Designing a minibinder against a bacterial DUF1572 protein

The target is a bacterial DUF1572 domain-containing protein, and the sequence used here may be one domain of it.

Target sequence: MIIESFTKIFERDILKIAVELNQYNDEKLIWTKQGLVTNSAGNLALHLIGNLNHFIGFALGNTGYVRTRELEFSTTFRSRDEVIKDLHETISMVKISLGKLNDDNLNSIFPLEYNGEKVTVAHMLMHLLTHLNYHVGQINYHRRMIGAAS

The starting binder is a 90-residue miniprotein: SMMAQLNKKEQRAARRLFRRMNAASRRVFRRLVRASGSARKVLRLIRAMARHVLKNKEGSRKGFRPFGYEVMAEKKNGRVHLTAKKIKKN

Modelled complex:
């Protein structure tokens, strides 16, 4: 099932974020912005949580999630354990929400417009996955460049 | 009055939020309204912060930077405690 493949890859990449956050020497470094790095790993993690809970949870899973996008990038601190807990809850949300779908649903029109356009559920899921992986890469480099400072 | 900037639904939400706050935290809220010029923006942001800390364990904290302030929200005794520090410019 193509839906199961999407679900497995979402879980894989969300788990990578949690693994990265656990490798910071001090949890405060997760929120550090330095030089031309204008987004911390913490902000990117909150952004991914909000993004996935909105487009998968609210839109496909009918979870009632209310997104406050401004806080994703203006948050300056949350504990590492709480962010990791939210990442695991996001994995559970993805499994439940996509578990309501079958491959026939992939050709349906996604219930929200994206950039003013209607796209299929399959298109939106591909976009969300590439977006997730892109930010996982940014978090990995933030951790490598900043996460070992003492 | 800040409540006058809000419709009736928003006023009810603000009253529900304020019941979860002490006087010092309500003063932080009003300071943020003055700094932003918008009770609606502050209400939306502070409600989101409050929902977050209240759903987590006692002592849960979340920091953010609205309108020239560094604000910390904390869950204390099932309530929302706000503190704020003005951000100094370099």
């Amino acid at each position: 099932m193509i839906i199961e493949s999407f679900t497995k890859i979402f879980e894989r990449d969300i788990l990578k974020i949690a693994v990265e956050l656990n490798q910071y020497n001090d949890e405060k470094l997760i929120w550090t912005k330095q030089g031309l790095v204008t987004n911390s790993a913490g902000n990117l993690a909150l952004h991914l949580i909000g993004n996935l809970n909105h487009f998968i949870g609210f839109a496909l899973g009918n979870t009632g999630y209310v997104r406050t996008r401004e806080l994703e990038f203006s948050t300056t601190f949350r504990s590492r354990d709480e962010v990791i807990k939210d990442l695991h809850e996001t994995i559970s949300m993805v499994k439940i929400s996509l578990g309501k779908l079958n491959d026939d649903n992939l050709n349906s029109i996604f219930p929200l417009e994206y950039n003013g356009e209607k796209v299929t559920v399959a298109h939106m899921l591909m976009h969300l996955l590439t977006h997730l992986n892109y930010h996982v890469g940014q978090i990995n480099y933030h951790r490598r460049m900043i996460g070992a400072a003492s | 009055s800040m409540m006058a900037q809000l419709n009736k639904k928003e006023q009810r939400a603000a009253r529900r939020l304020f019941r979860r706050m002490n006087a010092a935290s309500r003063r932080v809220f009003r300071r943020l309204v003055r700094a932003s010029g918008s009770a609606r923006k502050v209400l939306r942001l502070i409600r989101a912060m409050a929902r977050h800390v209240l759903k987590n364990k006692e002592g849960s904290r979340k920091g953010f930077r609205p309108f020239g302030y560094e604000v910390m929200a904390e869950k204390k005794n099932g309530r929302v405690h706000l503190t704020a520090k003005k951000i100094k410019k370099n």

The site centers on a target loop running from T75 to S79, together with T68, E70, L71 and S74 before it and a helix bearing E82, K85, D86 and E89 after it. The starting binder pairs its first strand with the backbone of target S74, T76 and F77, and lays its third helix against T68, E70, L71 and R78. All structures and changes in binding described here come from computation, not experiment. Each design is compared with the parent sequence, meaning the best one so far.

What happens with M72V, on the binder's second strand, where methionine makes no lasting contact with the target? The design is expected to be a stronger binder, and it becomes the parent sequence. V72 rests against target F77, although binder H52 loses contact with target R78. Valine suits strands and probably offers the aromatic ring a compact nonpolar surface.

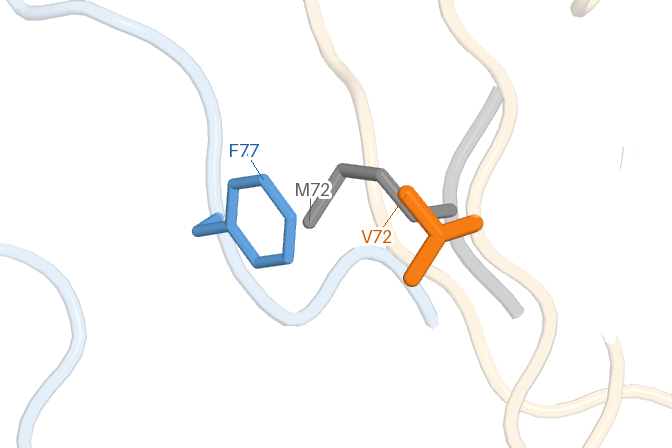
M72V is shown near target F77, with the old side chain gray, the new one orange and the target blue. Dashes in these pictures mark polar contacts in a single prediction; the description keeps to bonds found in a majority of the models.

Binder G63, in the first strand, forms backbone hydrogen bonds with target T76 and F77. How does G63S fare? A much weaker binder is expected, so glycine stays. The variant cannot be placed reliably on the target. In this parent, an added side chain may disturb the strand pairing.

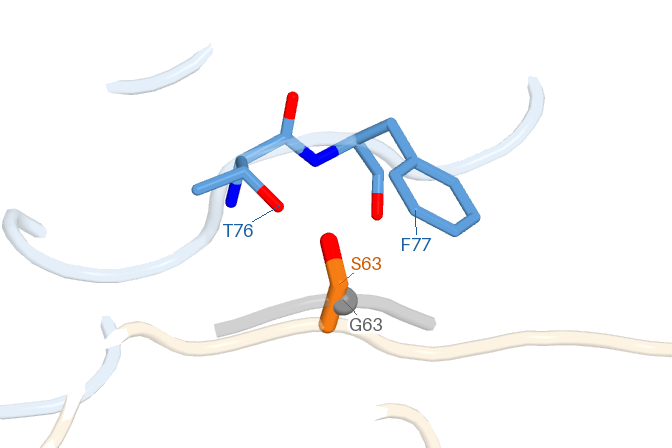
G63S is laid onto the parent's pose beside target T76 and F77.

The binder's own E70, on the second strand, hydrogen-bonds to target T76. What does reversing its charge with E70R do? This design is expected to bind far more weakly and is dropped. No dependable complex emerges, but arginine cannot accept a hydrogen bond as glutamate does, which may remove support beside the paired strand.

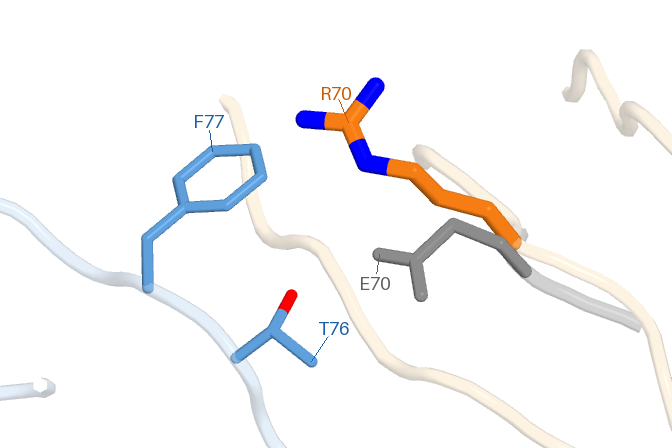
Binder E70R is shown with target T76 and F77.

What about L45A together with N56S? Binder L45, in the third helix, touches target E70 and L71, while N56, in the following loop, touches target E82. The pair is expected to make a much weaker binder and is set aside. Its position on the target is uncertain. Shortening both side chains plausibly removes packing, though neither substitution can be blamed individually.

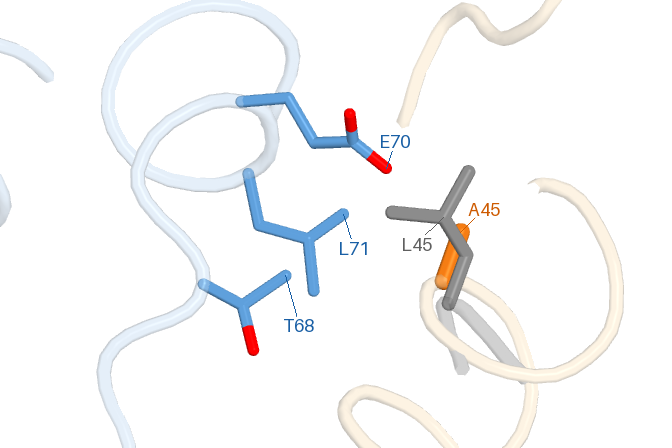
L45A is shown with target T68, E70 and L71.

Suppose N56R is combined with G63N, changing the binder residue against target E82 and the one paired with target T76 and F77. What follows? Predicted binding is far weaker, and the parent is retained. There is no trustworthy structure to inspect. The earlier G63S result casts suspicion on position 63, but this design does not separate the two substitutions.

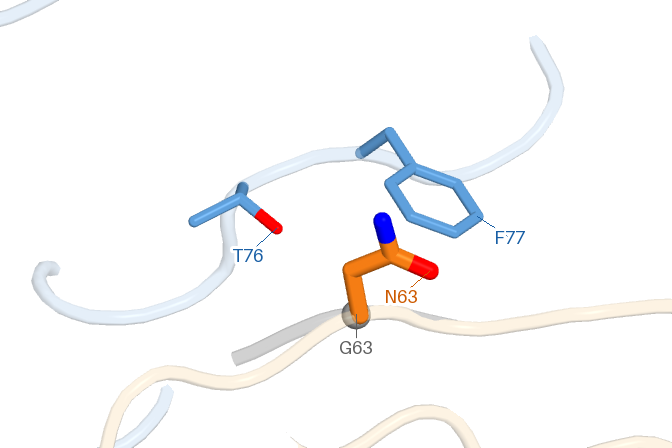
G63N is laid onto the parent's pose beside target T76 and F77.

Binder F64, on the first strand, leans against target L71. What comes of adding a hydroxyl with F64Y? The result is expected to be a much weaker binder and is not kept. With no well-defined complex, the reason is a guess: the ring may sit too tightly to accommodate an extra polar group.

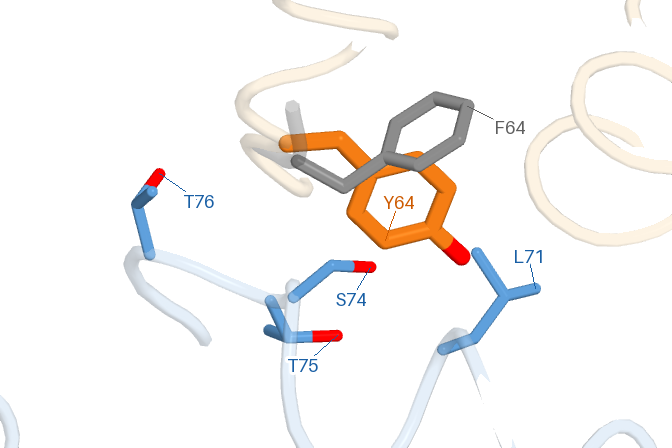
F64Y is shown with target L71, S74, T75 and T76.

How does F64Y behave alongside M49W in the third helix, given that both original residues touch target L71? This design too is expected to be a far weaker binder, with no clear docking arrangement, and the parent stands. F64Y alone produces a large loss, so little can be learned about the tryptophan.

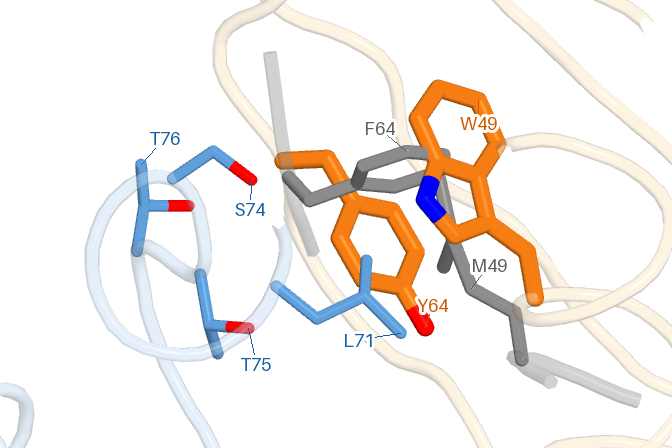
F64Y and M49W are shown with target L71, S74, T75 and T76.

Binder K62 lies against target T75 and R78, close to the arginine's positive charge, and binder F64 contacts target L71. What do K62V and F64A do together on this strand? The design is expected to be a much stronger binder, and both substitutions join M72V in the parent sequence. V62 packs against R78, while A64 only grazes target L71, S74, T75 and T76. Binder H52 regains its packing and hydrogen bond with R78 and also hydrogen-bonds to target E82. Relief of charge repulsion and removal of a bulky ring could each let the binder settle better, but their shares are unknown.

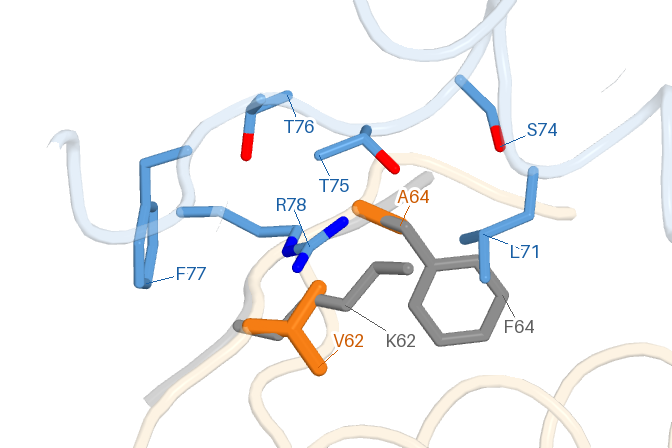
K62V and F64A are shown with target L71 and S74 through R78.

Binder V62 now sits against target R78. What does the slightly larger side chain of V62I bring? Binding is expected to be about the same, so valine remains. Isoleucine reaches target L71 and T75 as well as R78, which suggests that extra contact here need not add strength.

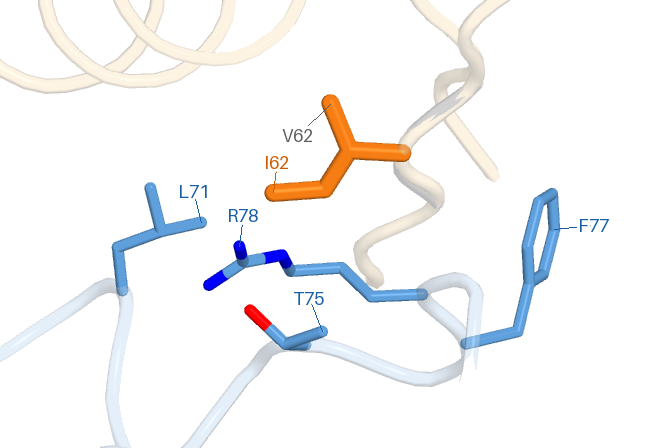
V62I is shown with target L71, T75, F77 and R78.

What does G63S do in the current parent, where glycine still pairs with target T76 and F77? This time a comparable binder is expected, and glycine is kept. Serine preserves the pairing and adds hydrogen bonds to T76 and the F77 backbone. Binder A64 and E70 gain contacts with target S74 and T76 respectively, while binder R61 and V72 lose theirs with F77. These changes may cancel. K62V and F64A have apparently made serine tolerable, so a substitution's effect can depend on its neighbors.

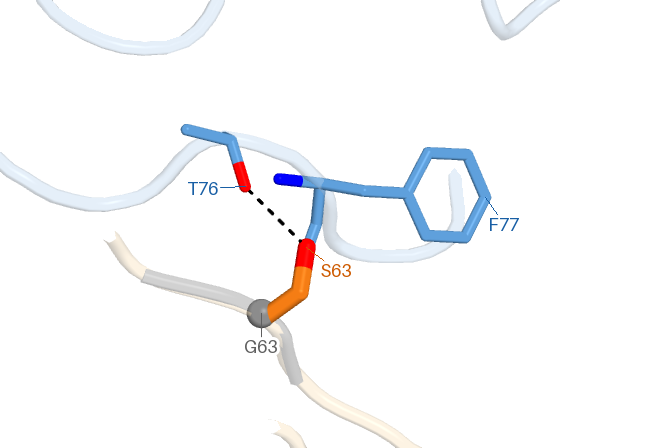
G63S is shown with target T76 and F77.

Binder R65 pairs its backbone with target S74 and touches target T76. How does R65K compare? It is expected to bind about equally well and is not adopted. Lysine keeps both interactions, though binder H52 loses its hydrogen bond to target E82. Either long side chain seems to serve.

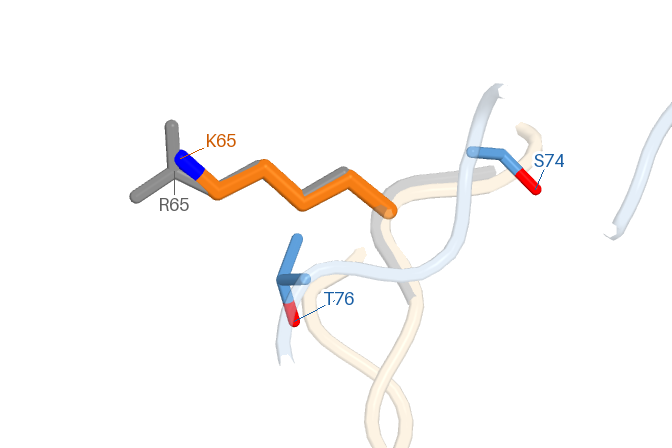
R65K is shown with target S74 and T76.

In the third helix, binder H52 packs against and hydrogen-bonds to target R78 and E82, whereas binder K89, in a loop, has no persistent partner. What is the effect of H52Q with K89R? Expected binding is essentially unchanged, as is the parent. Q52 holds on to R78 but not E82, and R89 finds no partner either. The link from position 52 to E82 therefore looks dispensable.

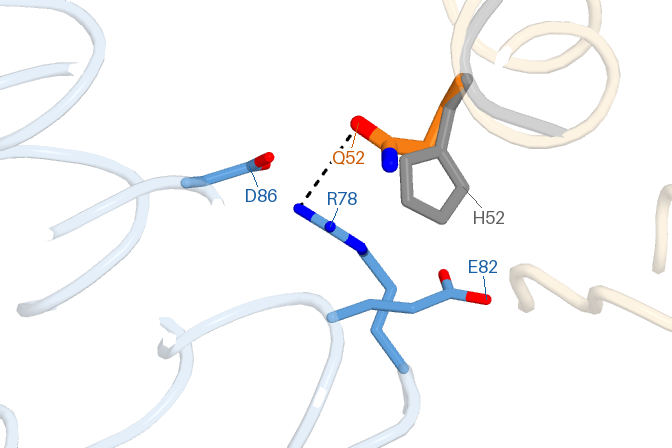
H52Q is shown with target R78, E82 and D86.

What if N56Y puts an aromatic ring in the binder loop, where asparagine touches target E82? A binder of similar strength is expected, so asparagine stays. Tyrosine lies against target E82 and K85 and hydrogen-bonds to D86 and the E82 backbone. Competition from water may limit what these bonds are worth.

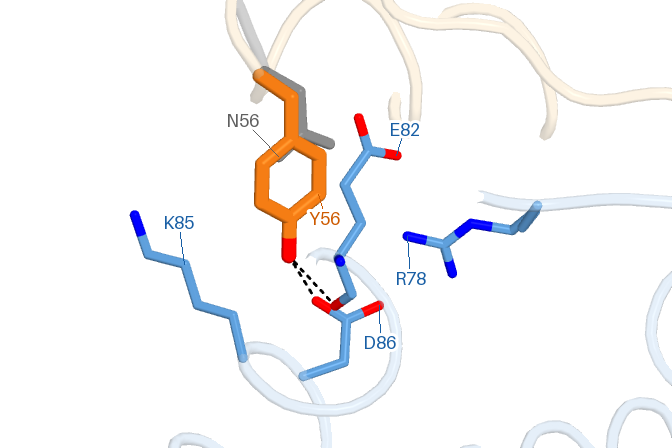
N56Y is shown with target R78, E82, K85 and D86.

Binder P66, in the first strand, makes no consistent target contact. How does P66L turn out? It is expected to be a stronger binder and becomes the parent sequence. L66 meets target L71, and binder E70 gains packing and a hydrogen bond with target T76. The hydrophobic contact probably helps, and replacing proline may also relax the strand.

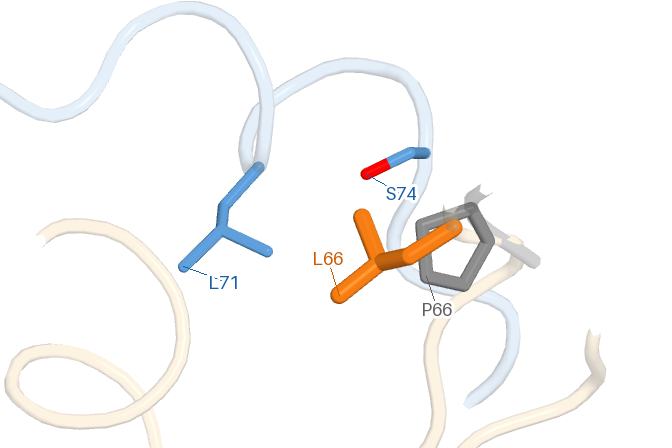
P66L is shown with target L71 and S74.

Binder L45 also rests on target L71. What happens when L45H makes it more polar? Predicted strength holds level, and leucine is retained. Histidine touches target T68, E70 and L71 and hydrogen-bonds to that glutamate. Binder N56 gains a hydrogen bond to target K85, while binder A48 loses contact with T68. The ring appears large enough to take over leucine's packing role.

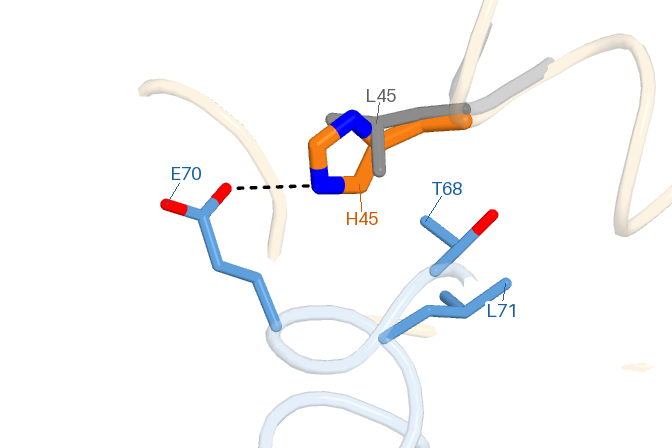
L45H is shown with target T68, E70 and L71.

What does N56R do on its own, replacing the asparagine beside target E82? The design is expected to be neither stronger nor weaker, and it is not carried forward. Arginine packs against target E82 and K85 and forms salt bridges with D86 and E89, but it also approaches target R78, whose repulsion may offset the gain.

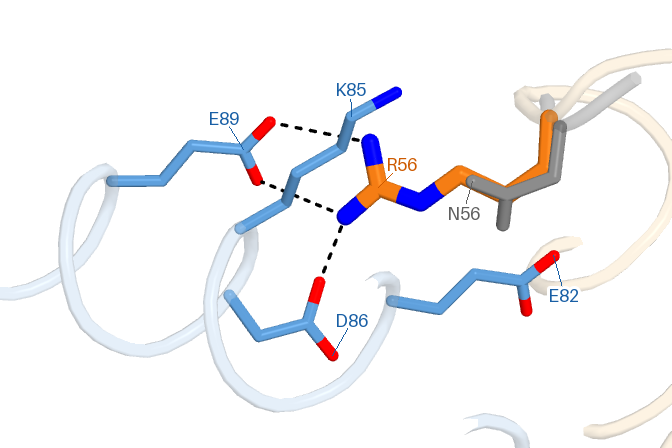
N56R is shown with target E82, K85, D86 and E89.

Binder R61, on the first strand, lies against target F77. How does the charge reversal R61E fare? An equivalent binder is expected, so arginine remains. Glutamate touches F77 too, suggesting that this contact uses the side chain's carbon stem more than its charge.

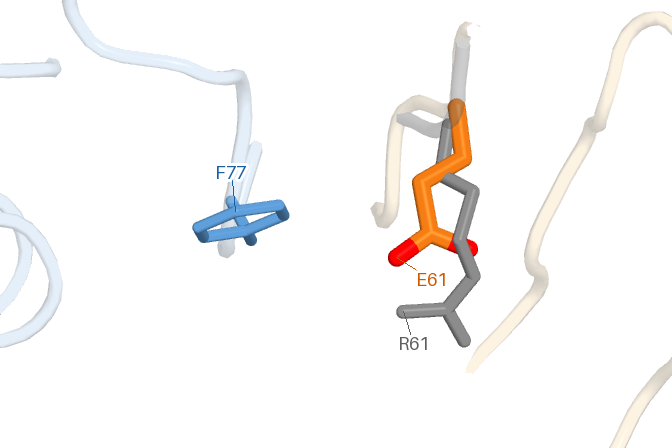
R61E is shown with target F77.

In this parent, binder H52 rests against target R78 and binder N56 against target E82. What do H52W and N56Y do together? Expected binding stays about the same, and neither is kept. Tryptophan reaches target L46, L71 and R78, while tyrosine again engages E82, K85 and D86. The contacts do not explain why this broader footprint brings no gain.

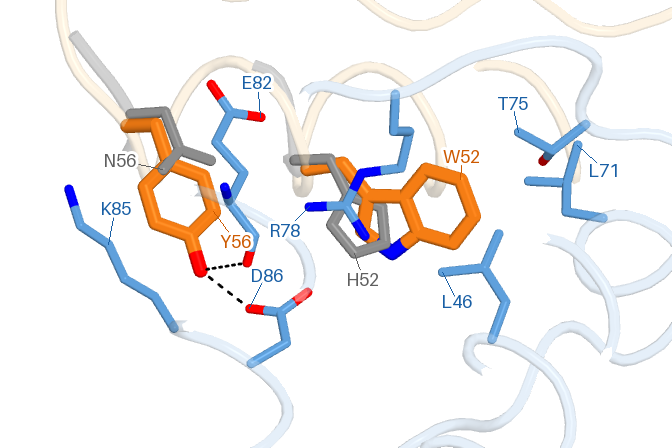
H52W and N56Y are shown with target L46, L71, T75, R78, E82, K85 and D86.

The best design overall carries K62V, F64A, P66L and M72V. It is expected to be a much stronger binder than the starting sequence, and its interface is modelled with confidence.

Final sequence: SMMAQLNKKEQRAARRLFRRMNAASRRVFRRLVRASGSARKVLRLIRAMARHVLKNKEGSRVGARLFGYEVVAEKKNGRVHLTAKKIKKN

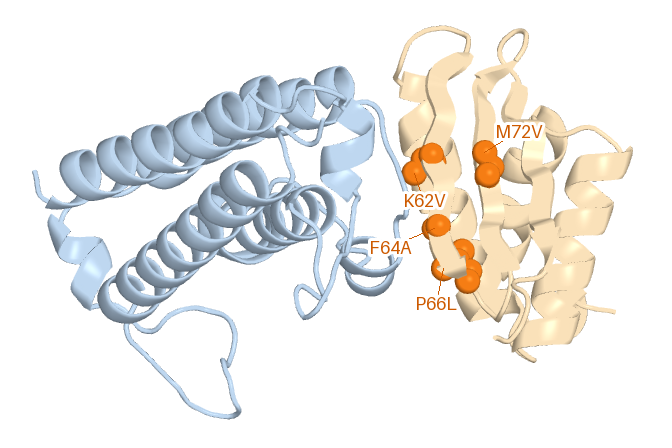
The whole final complex is shown with the target pale blue, the binder pale orange and the side chains that differ from the start as orange spheres.

The predictions favor a binder whose strand pairs with target S74, T76 and F77 through the backbone of positions 63 and 65, with nonpolar side chains around it. Binder L45, M49 and L66 gather on target L71, and binder V72 meets target F77. They also favor an uncharged, branched residue at 62 beside target R78, combined with a small one at 64. Glycine is the safest choice at 63, and the binder's glutamate at 70 is worth keeping for its hydrogen bond to target T76. Binder R44 forms a salt bridge with target E70, and binder K55 with target D86 and E89, though neither position is varied here.

The predictions argue against tyrosine at binder position 64, arginine at 70, and shrinking 45 and 56 together, and they suggest keeping a positive charge away from 62. Binder positions 52, 56 and 61 accept quite different side chains, but added contacts at 52 and 56 bring no predicted gain in binding.